Designing a minibinder for a bacterial RusA endonuclease

A cysteine sits on a helix at the target site, with a methionine one turn away and positively charged side chains nearby. The target is a bacterial RusA family crossover junction endodeoxyribonuclease, and the binder is a 79-residue miniprotein. All structures and outcomes here are computed predictions, untested by experiment.

Target sequence: MIRPTDLTFAVSFPPSVNHYWRHVALPLKRTTARGKQAFRVQALISADGRKYKQTVCREVMAQNAQYRLSARVRMFVALYPPDRRRRDVDNYAKALLDSLVEAGVLADDSQVDDLRLVWCAATPGGRAVVTIRPIPAAPEQGVLV

Starting binder: MKVKMYMVVGLDSKGNEDFLGMVQVYDDDDIKSFNPRIIYKEVSPKEVEELLEKIDELVLVVYVNGKEEKIKIKGKKKQ

A model of the two together, with the target as the first chain:
């Protein structure tokens, strides 16, 4: 159910969350109390994740979809997988959302109150069609749940 | 709301692109003051320096009316 005021665009099929992030020990600019190099374990984007972000940023820019919506939103994602292998649908949301924030579609992924992901037909190369609908602002935010 | 967003890519000596991030530009003059070191939030400081050493040219990319436009930034190869 798409309305004329909805934001709709297409992007490349996302990598799974497990291929989008990597976890690394990063050196800090300080030492531990024992005088050794201090580290912090952080989730960083993988090389494949950086490539996906670049691709999405280009696709969003080419479609003039850099709205940087600040309202709370409902998001609908039609996922067209590249083949018919089994995939857990929830593994494909994080890379997409992070990339849409990077690309300037959203200000922050926490503004997505309602996210629907739907598997569609397998399509060579894969694709994701994103539809975003703002949620009415002031009187609804206290009743959202 | 409208946001002027530029994609920042580095080009190596062979012209291969390395994605560095996105920056917001509120007017056309913001480009002149761009410092690539401040956009690397998702990599370590060491990785930033390693990436910058490989880059011969830094390019800002934007699409205008469906066309890709690139803006070269000077000063990338100096010590």
């Amino acid at each position: 159910m798409i309305r004329p005021t909805d934001l709709t665009f297409a992007v490349s099929f996302p990598p799974s969350v497990n291929h989008y992030w990597r976890h690394v020990a990063l050196p800090l600019k300080r030492t531990t109390a024992r005088g050794k190099q201090a580290f912090r374990v952080q989730a960083l984007i993988s090389a494949d994740g950086r490539k996906y972000k670049q691709t999405v940023c280009r696709e969003v820019m080419a479609q003039n979809a850099q709205y940087r919506l600040s309202a709370r939103v409902r998001m609908f994602v039609a996922l067209y997988p590249p083949d018919r292998r089994r995939r857990d649908v929830d593994n494909y949301a994080k890379a997409l959302l992070d990339s849409l924030v990077e690309a300037g579609v959203l200000a922050d992924d926490s503004q997505v109150d309602d996210l629907r992901l739907v598997w569609c037909a397998a399509t060579p190369g894969g694709r994701a069609v994103v539809t975003i609908r703002p949620i009415p602002a002031a009187p609804e935010q206290g009743v959202l749940v | 709301m409208k946001v002027k967003m530029y994609m920042v890519v580095g080009l190596d000596s062979k012209g291969n692109e390395d994605f560095l991030g996105m920056v917001q530009v509120y007017d056309d003059d913001d480009i002149k003051s761009f410092n690539p070191r401040i956009i690397y939030k998702e990599v370590s400081p060491k990785e930033v320096e390693e990436l910058l050493e490989k880059i011969d040219e830094l390019v800002l990319v934007v699409y205008v009316n469906g066309k890709e436009e690139k803006i070269k930034i000077k000063g990338k190869k100096k010590q």

Each design makes substitutions in the running best, which at first is the starting binder.

1. M5R+E42N changes a first-strand methionine that grazes target M61 and Q66, and a loop glutamate that rests on target I45 and pairs with K53. If these were the only differences from the running best, would predicted binding remain the same? Result: No, it would increase greatly, and both substitutions carry forward. Binder N42 lies against target W21, L44 and I45, with a backbone-to-backbone hydrogen bond to I45, while R5 sits near the like charge of target R68. Binder Y40 and E47 gain contacts with target R50, and binder K41 pairs with target E102. A better-seated loop may explain the gain, though neither substitution is tested alone.

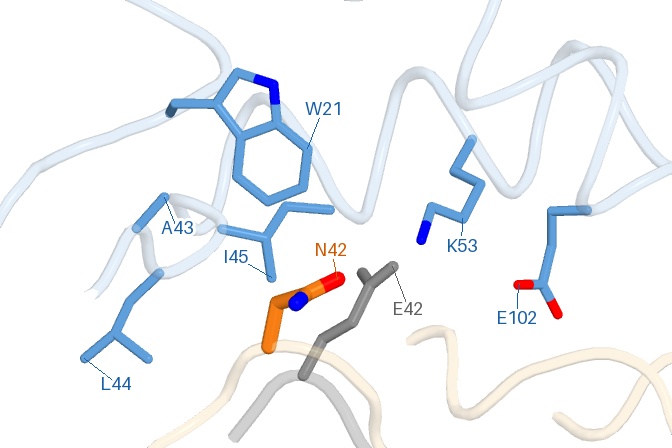
E42N beside target W21, L44, I45 and K53, with the old side chain gray, the new one orange and target residues blue. In every panel, a dashed line is a polar contact in that particular model; a bond that most other predictions lack is treated as absent in the text.

2. F19I+E47I replaces a second-strand phenylalanine nestled among target R50, K53, Q54, C57 and E102, and a second-helix glutamate salt-bridged to target R22 and R50. Does this hurt predicted binding? Result: Yes, severely. The binder can no longer be placed with confidence. Isoleucine has neither the ring's broad face nor the glutamate's charge, and either loss could be responsible.

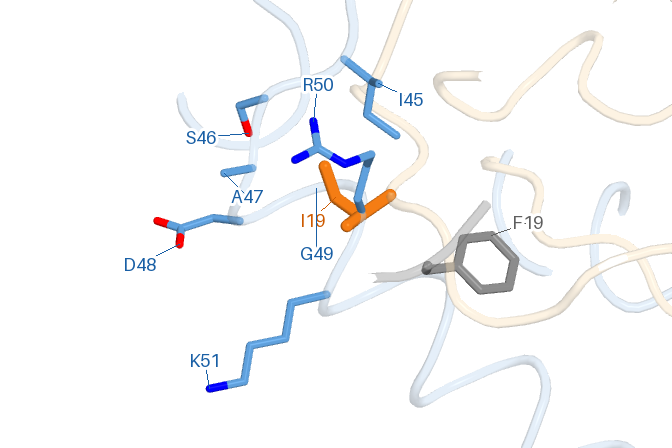
F19I, overlaid on the earlier design's pose, near target I45 through K51.

3. M22I+L51Q alters a second-strand methionine that touches target C57 and E102, with a backbone hydrogen bond to the latter, and a second-helix leucine leaning on target R50. Is predicted binding preserved, improved or reduced? Result: Greatly reduced. No reliable arrangement of the complex emerges. Branched isoleucine may fit poorly where flexible methionine lies, and glutamine may offer a poorer surface for the arginine's hydrocarbon stem.

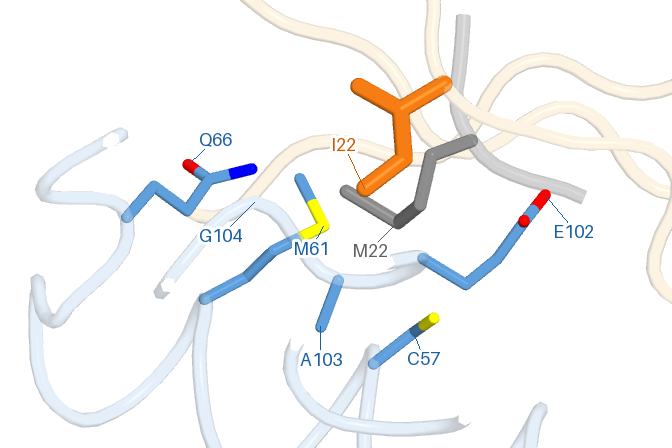
M22I with target C57, M61 and E102.

4. Y40E+E47Y changes a loop tyrosine lying against target R50 and the glutamate that pairs with target R22 and R50. With only these differences, would modelled binding stay the same? Result: No, it would fall sharply. The binder's position becomes uncertain. Its net charge is unchanged, which suggests that the placement of the acid and the ring matters.

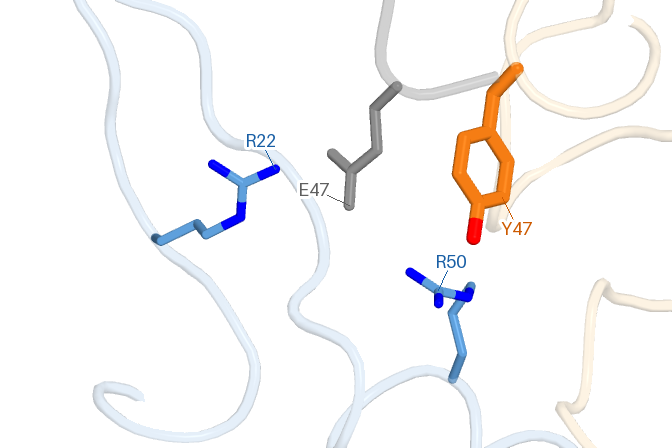
E47Y, superimposed on the earlier design's pose, with target R22 and R50.

5. L51I+Y63H replaces the leucine on target R50 and a third-strand tyrosine covering target M61 and A62. Is this expected to hurt binding? Result: Yes, considerably. Both new side chains keep those partners, but binder K41 loses its salt bridge to target E102. The smaller, more polar histidine may cover the nonpolar patch less well, though the contacts do not readily explain so large a drop.

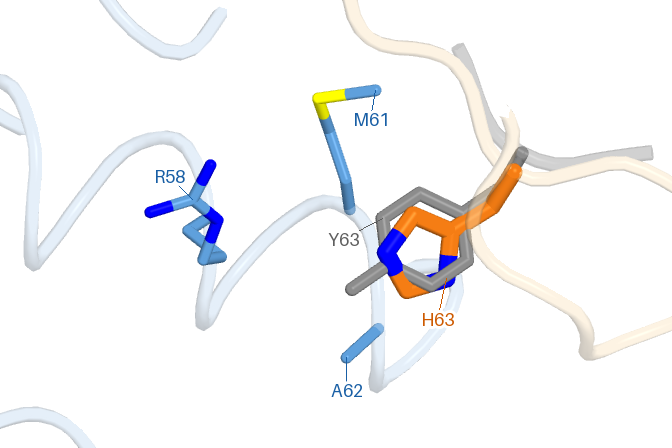
Y63H next to target R58, M61 and A62.

6. D18T+E68D changes a second-strand aspartate paired with target R50 and a fourth-strand glutamate paired with target R58. Is computed binding preserved, improved or reduced? Result: Reduced by a wide margin. The prediction settles on no dependable binding mode. Threonine removes one charge and aspartate shortens the reach of the other, so both salt bridges may suffer.

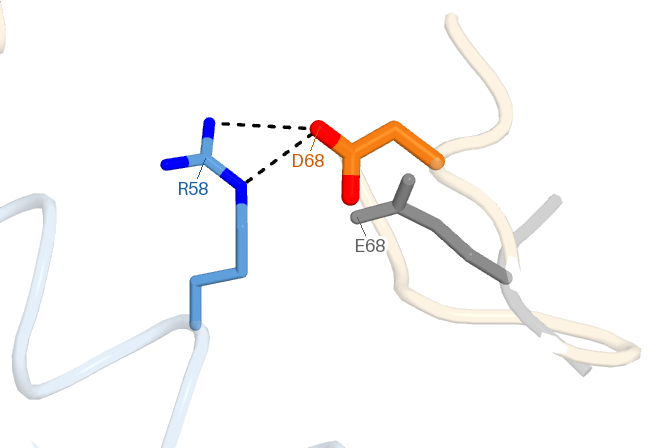
E68D and target R58.

7. R5M+V9Y reverts the arginine near target R68 and enlarges a first-strand valine that brushes target Q54. If nothing else changed, would predicted binding hold steady? Result: No, it would drop steeply. Where the binder sits is now unclear. Any relief from separating like charges seems outweighed, perhaps because tyrosine crowds the target helix or because the arginine is useful.

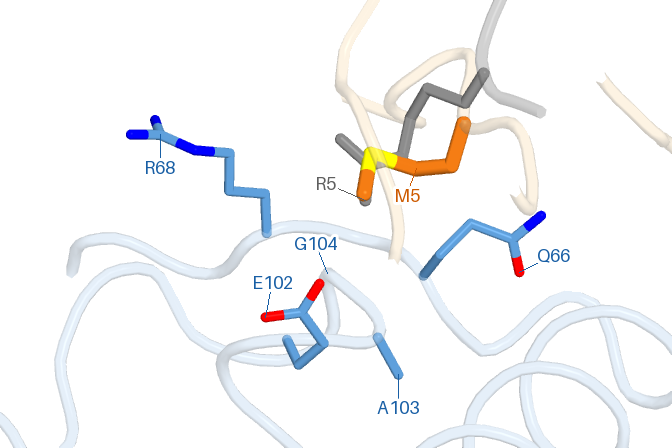
R5M near target Q66, R68 and A103.

8. L60F+K76V changes a third-strand leucine and a loop lysine, neither in consistent contact with the target. Does this hurt modelled binding? Result: No, it helps, and this design becomes the running best. The new residues also make no lasting contact. Elsewhere, binder R5 gains a hydrogen bond to the backbone of target A103, binder K70 is no longer near the like charge of target R58, and binder Y40 leaves target R50. A subtle adjustment of the fold is plausible, but no direct contact explains the gain.

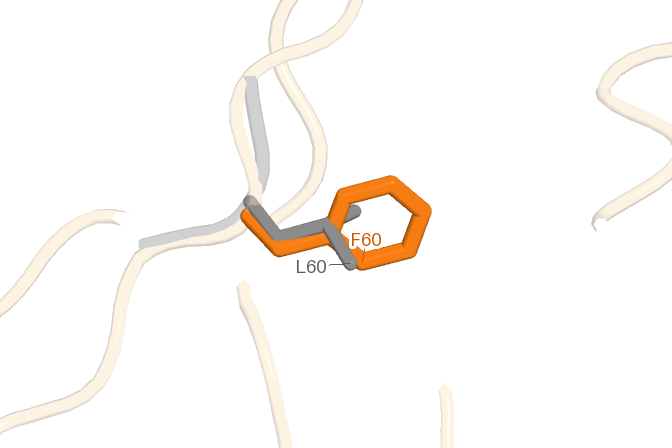
L60F, with no target residue close enough to draw.

9. F19L+V62M replaces the ring lying between target R50, K53, Q54, C57 and E102, and a third-strand valine just reaching target M61. Is predicted binding preserved, improved or reduced? Result: Much reduced. The complex is too uncertain to show new contacts. Leucine is still nonpolar, so shape may matter at binder position 19, although V62M could contribute.

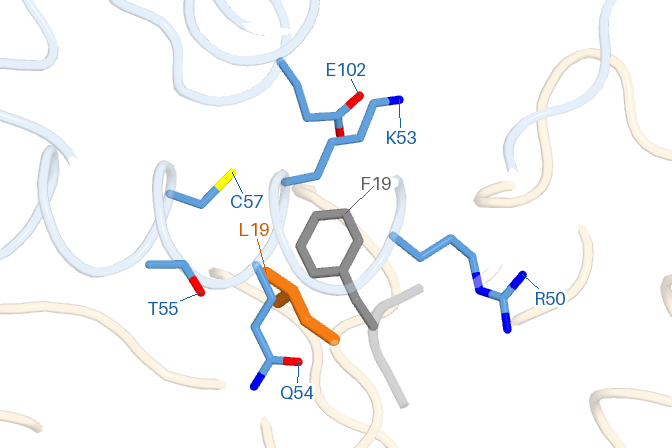
L19 from F19L, overlaid on the earlier design's pose, among target R50, K53, Q54, C57 and E102.

10. V9M+V43A alters the valine beside target Q54 and a loop valine in light contact with target L44, I45 and R50. Would computed binding remain the same with just these substitutions? Result: No, it would decrease greatly. The binder finds no convincing placement. The old contacts are too slight to explain this; crowding at position 9 or a looser loop are possibilities.

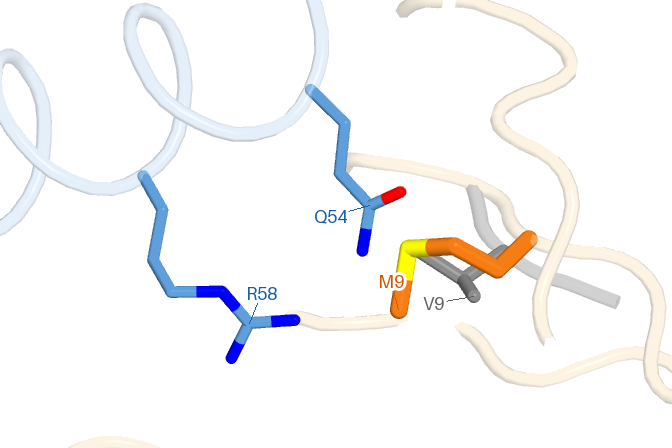
V9M beside target Q54 and R58.

11. M7T+F19H changes a first-strand methionine stretched across target Q54, C57, R58 and M61, along with the phenylalanine that shares Q54 and C57 as partners. Does this hurt predicted binding? Result: Yes, badly. No trustworthy interface remains to inspect. Both replacements are smaller and more polar, so they probably weaken the central nonpolar packing.

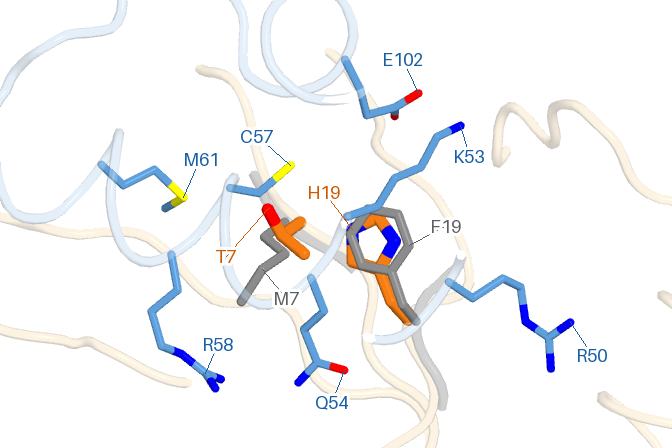
M7T+F19H, superimposed on the earlier design's pose, with target R50, Q54, C57, R58 and M61.

12. V43A+Y63W trims the valine skimming target L44, I45 and R50 and enlarges the tyrosine over target M61 and A62. Is binding expected to be preserved, improved or reduced? Result: Strongly reduced. Binder W63 keeps the tyrosine's partners, while A43 grazes only target L44. Binder R5, E17 and N42 lose their links to target A103, R58 and W21, respectively. Such scattered losses suggest that the binder shifts, and V43A, shared with design 10, is a suspect alongside the bulkier ring.

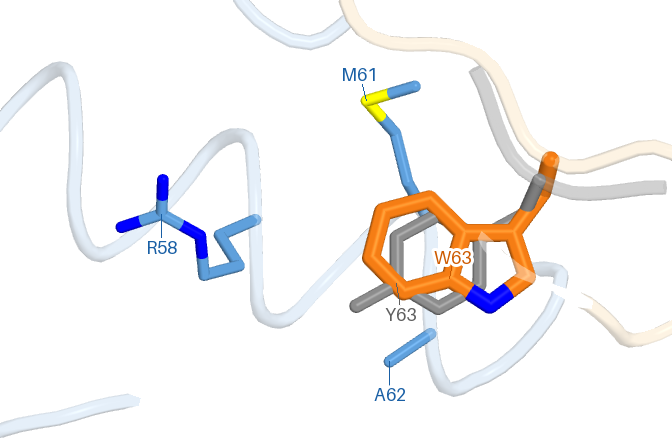
Y63W with target R58, M61 and A62.

13. R5A+G21N replaces the arginine that bonds to the target A103 backbone near R68, and a second-strand glycine in faint contact with target E102. If these were the only changes, would modelled binding be the same? Result: No, it would decrease. Binder A5 only brushes target M61 and Q66, and binder N21 makes no firmer contact than glycine. The lost hydrogen bond may be worth more than the repulsion removed, or asparagine may suit the strand poorly.

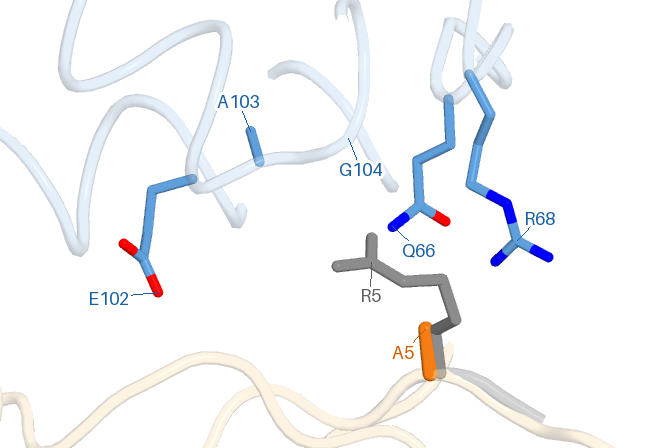
R5A near target Q66, R68 and A103.

14. F19S+L51E changes the phenylalanine set against the target helix from R50 to C57, and the leucine that also meets target R50. Is this predicted to hurt binding? Result: Yes, heavily. The binder's docking is unresolved. Glutamate could in principle pair with the arginine, but that would probably not repay the loss of so much nonpolar surface.

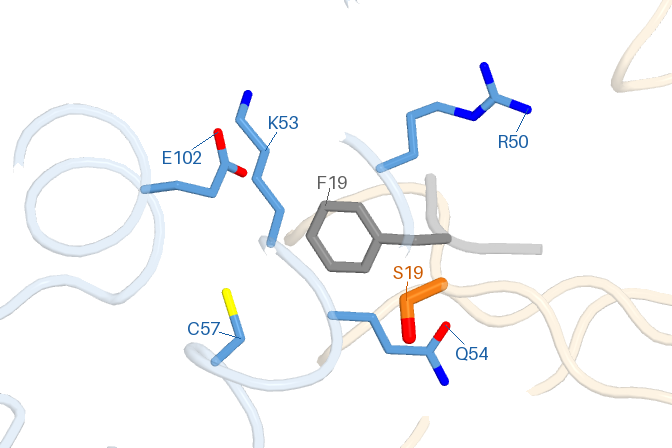
F19S, overlaid on the earlier design's pose, with target R50, K53, Q54, C57 and E102.

15. F19M+V43Q replaces the same helix-facing phenylalanine and the loop valine at the edge of target L44, I45 and R50. Is computed binding preserved, improved or reduced? Result: Sharply reduced. The model cannot position the binder reliably. Flexible methionine may be a poor stand-in for a rigid ring, and glutamine may unsettle the loop.

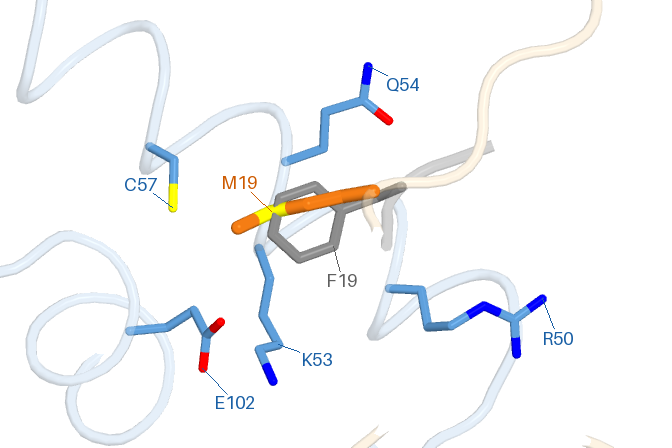
F19M among target R50, K53, Q54, C57 and E102.

16. D18T+Q24T changes two second-strand residues, the aspartate paired with target R50 and a glutamine hydrogen-bonded to target R68. With only these differences, would predicted binding remain the same? Result: No, it would fall a long way. Neither threonine holds a contact with the target, and binder R5 loses its bond to target A103. Threonine probably lacks the charge for one role and the length for the other.

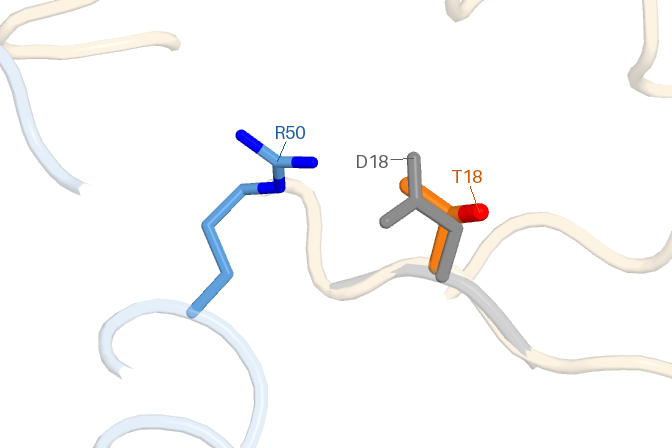
D18T and target R50.

The best design overall is design 8, which carries M5R+E42N+L60F+K76V and is predicted to bind far better than the starting binder.

Final binder: MKVKRYMVVGLDSKGNEDFLGMVQVYDDDDIKSFNPRIIYKNVSPKEVEELLEKIDELVFVVYVNGKEEKIKIKGVKKQ

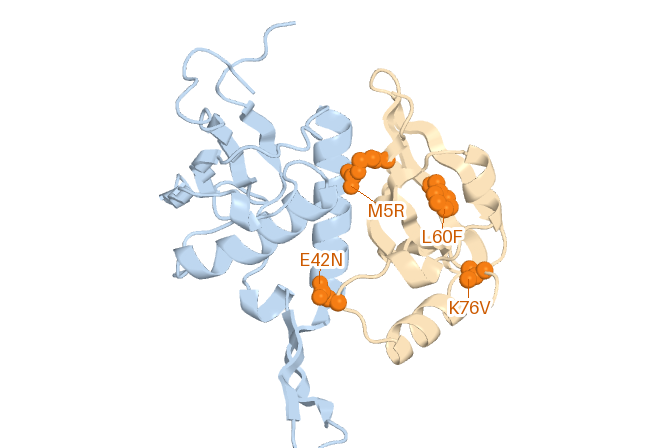
The whole final complex, with the target pale blue, the binder pale orange and side chains that differ from the start as orange spheres.

Against this target, the predictions favor a nonpolar center, with binder F19, M7 and M22 around target C57, binder Y63 over target M61 and A62, and binder L51 on target R50. Phenylalanine at position 19 has the strongest support: every design that replaces it fares far worse, though each also carries a second substitution.

Around that center, they favor acids facing the target's arginines: binder D18 to R50, E47 to R22, and E17 and E68 to R58. Binder K41 supplies the opposite charge for target E102. Hydrogen bonds secure the edges, from binder N42 and R5 to the target backbone at I45 and A103, and from binder Q24 to target R68. Binder F60 and V76 appear to help indirectly when introduced together.

The predictions argue against making the central side chains smaller or more polar, removing or shortening the acids, and assuming that lightly touching positions such as binder V9 and V43 are free to change.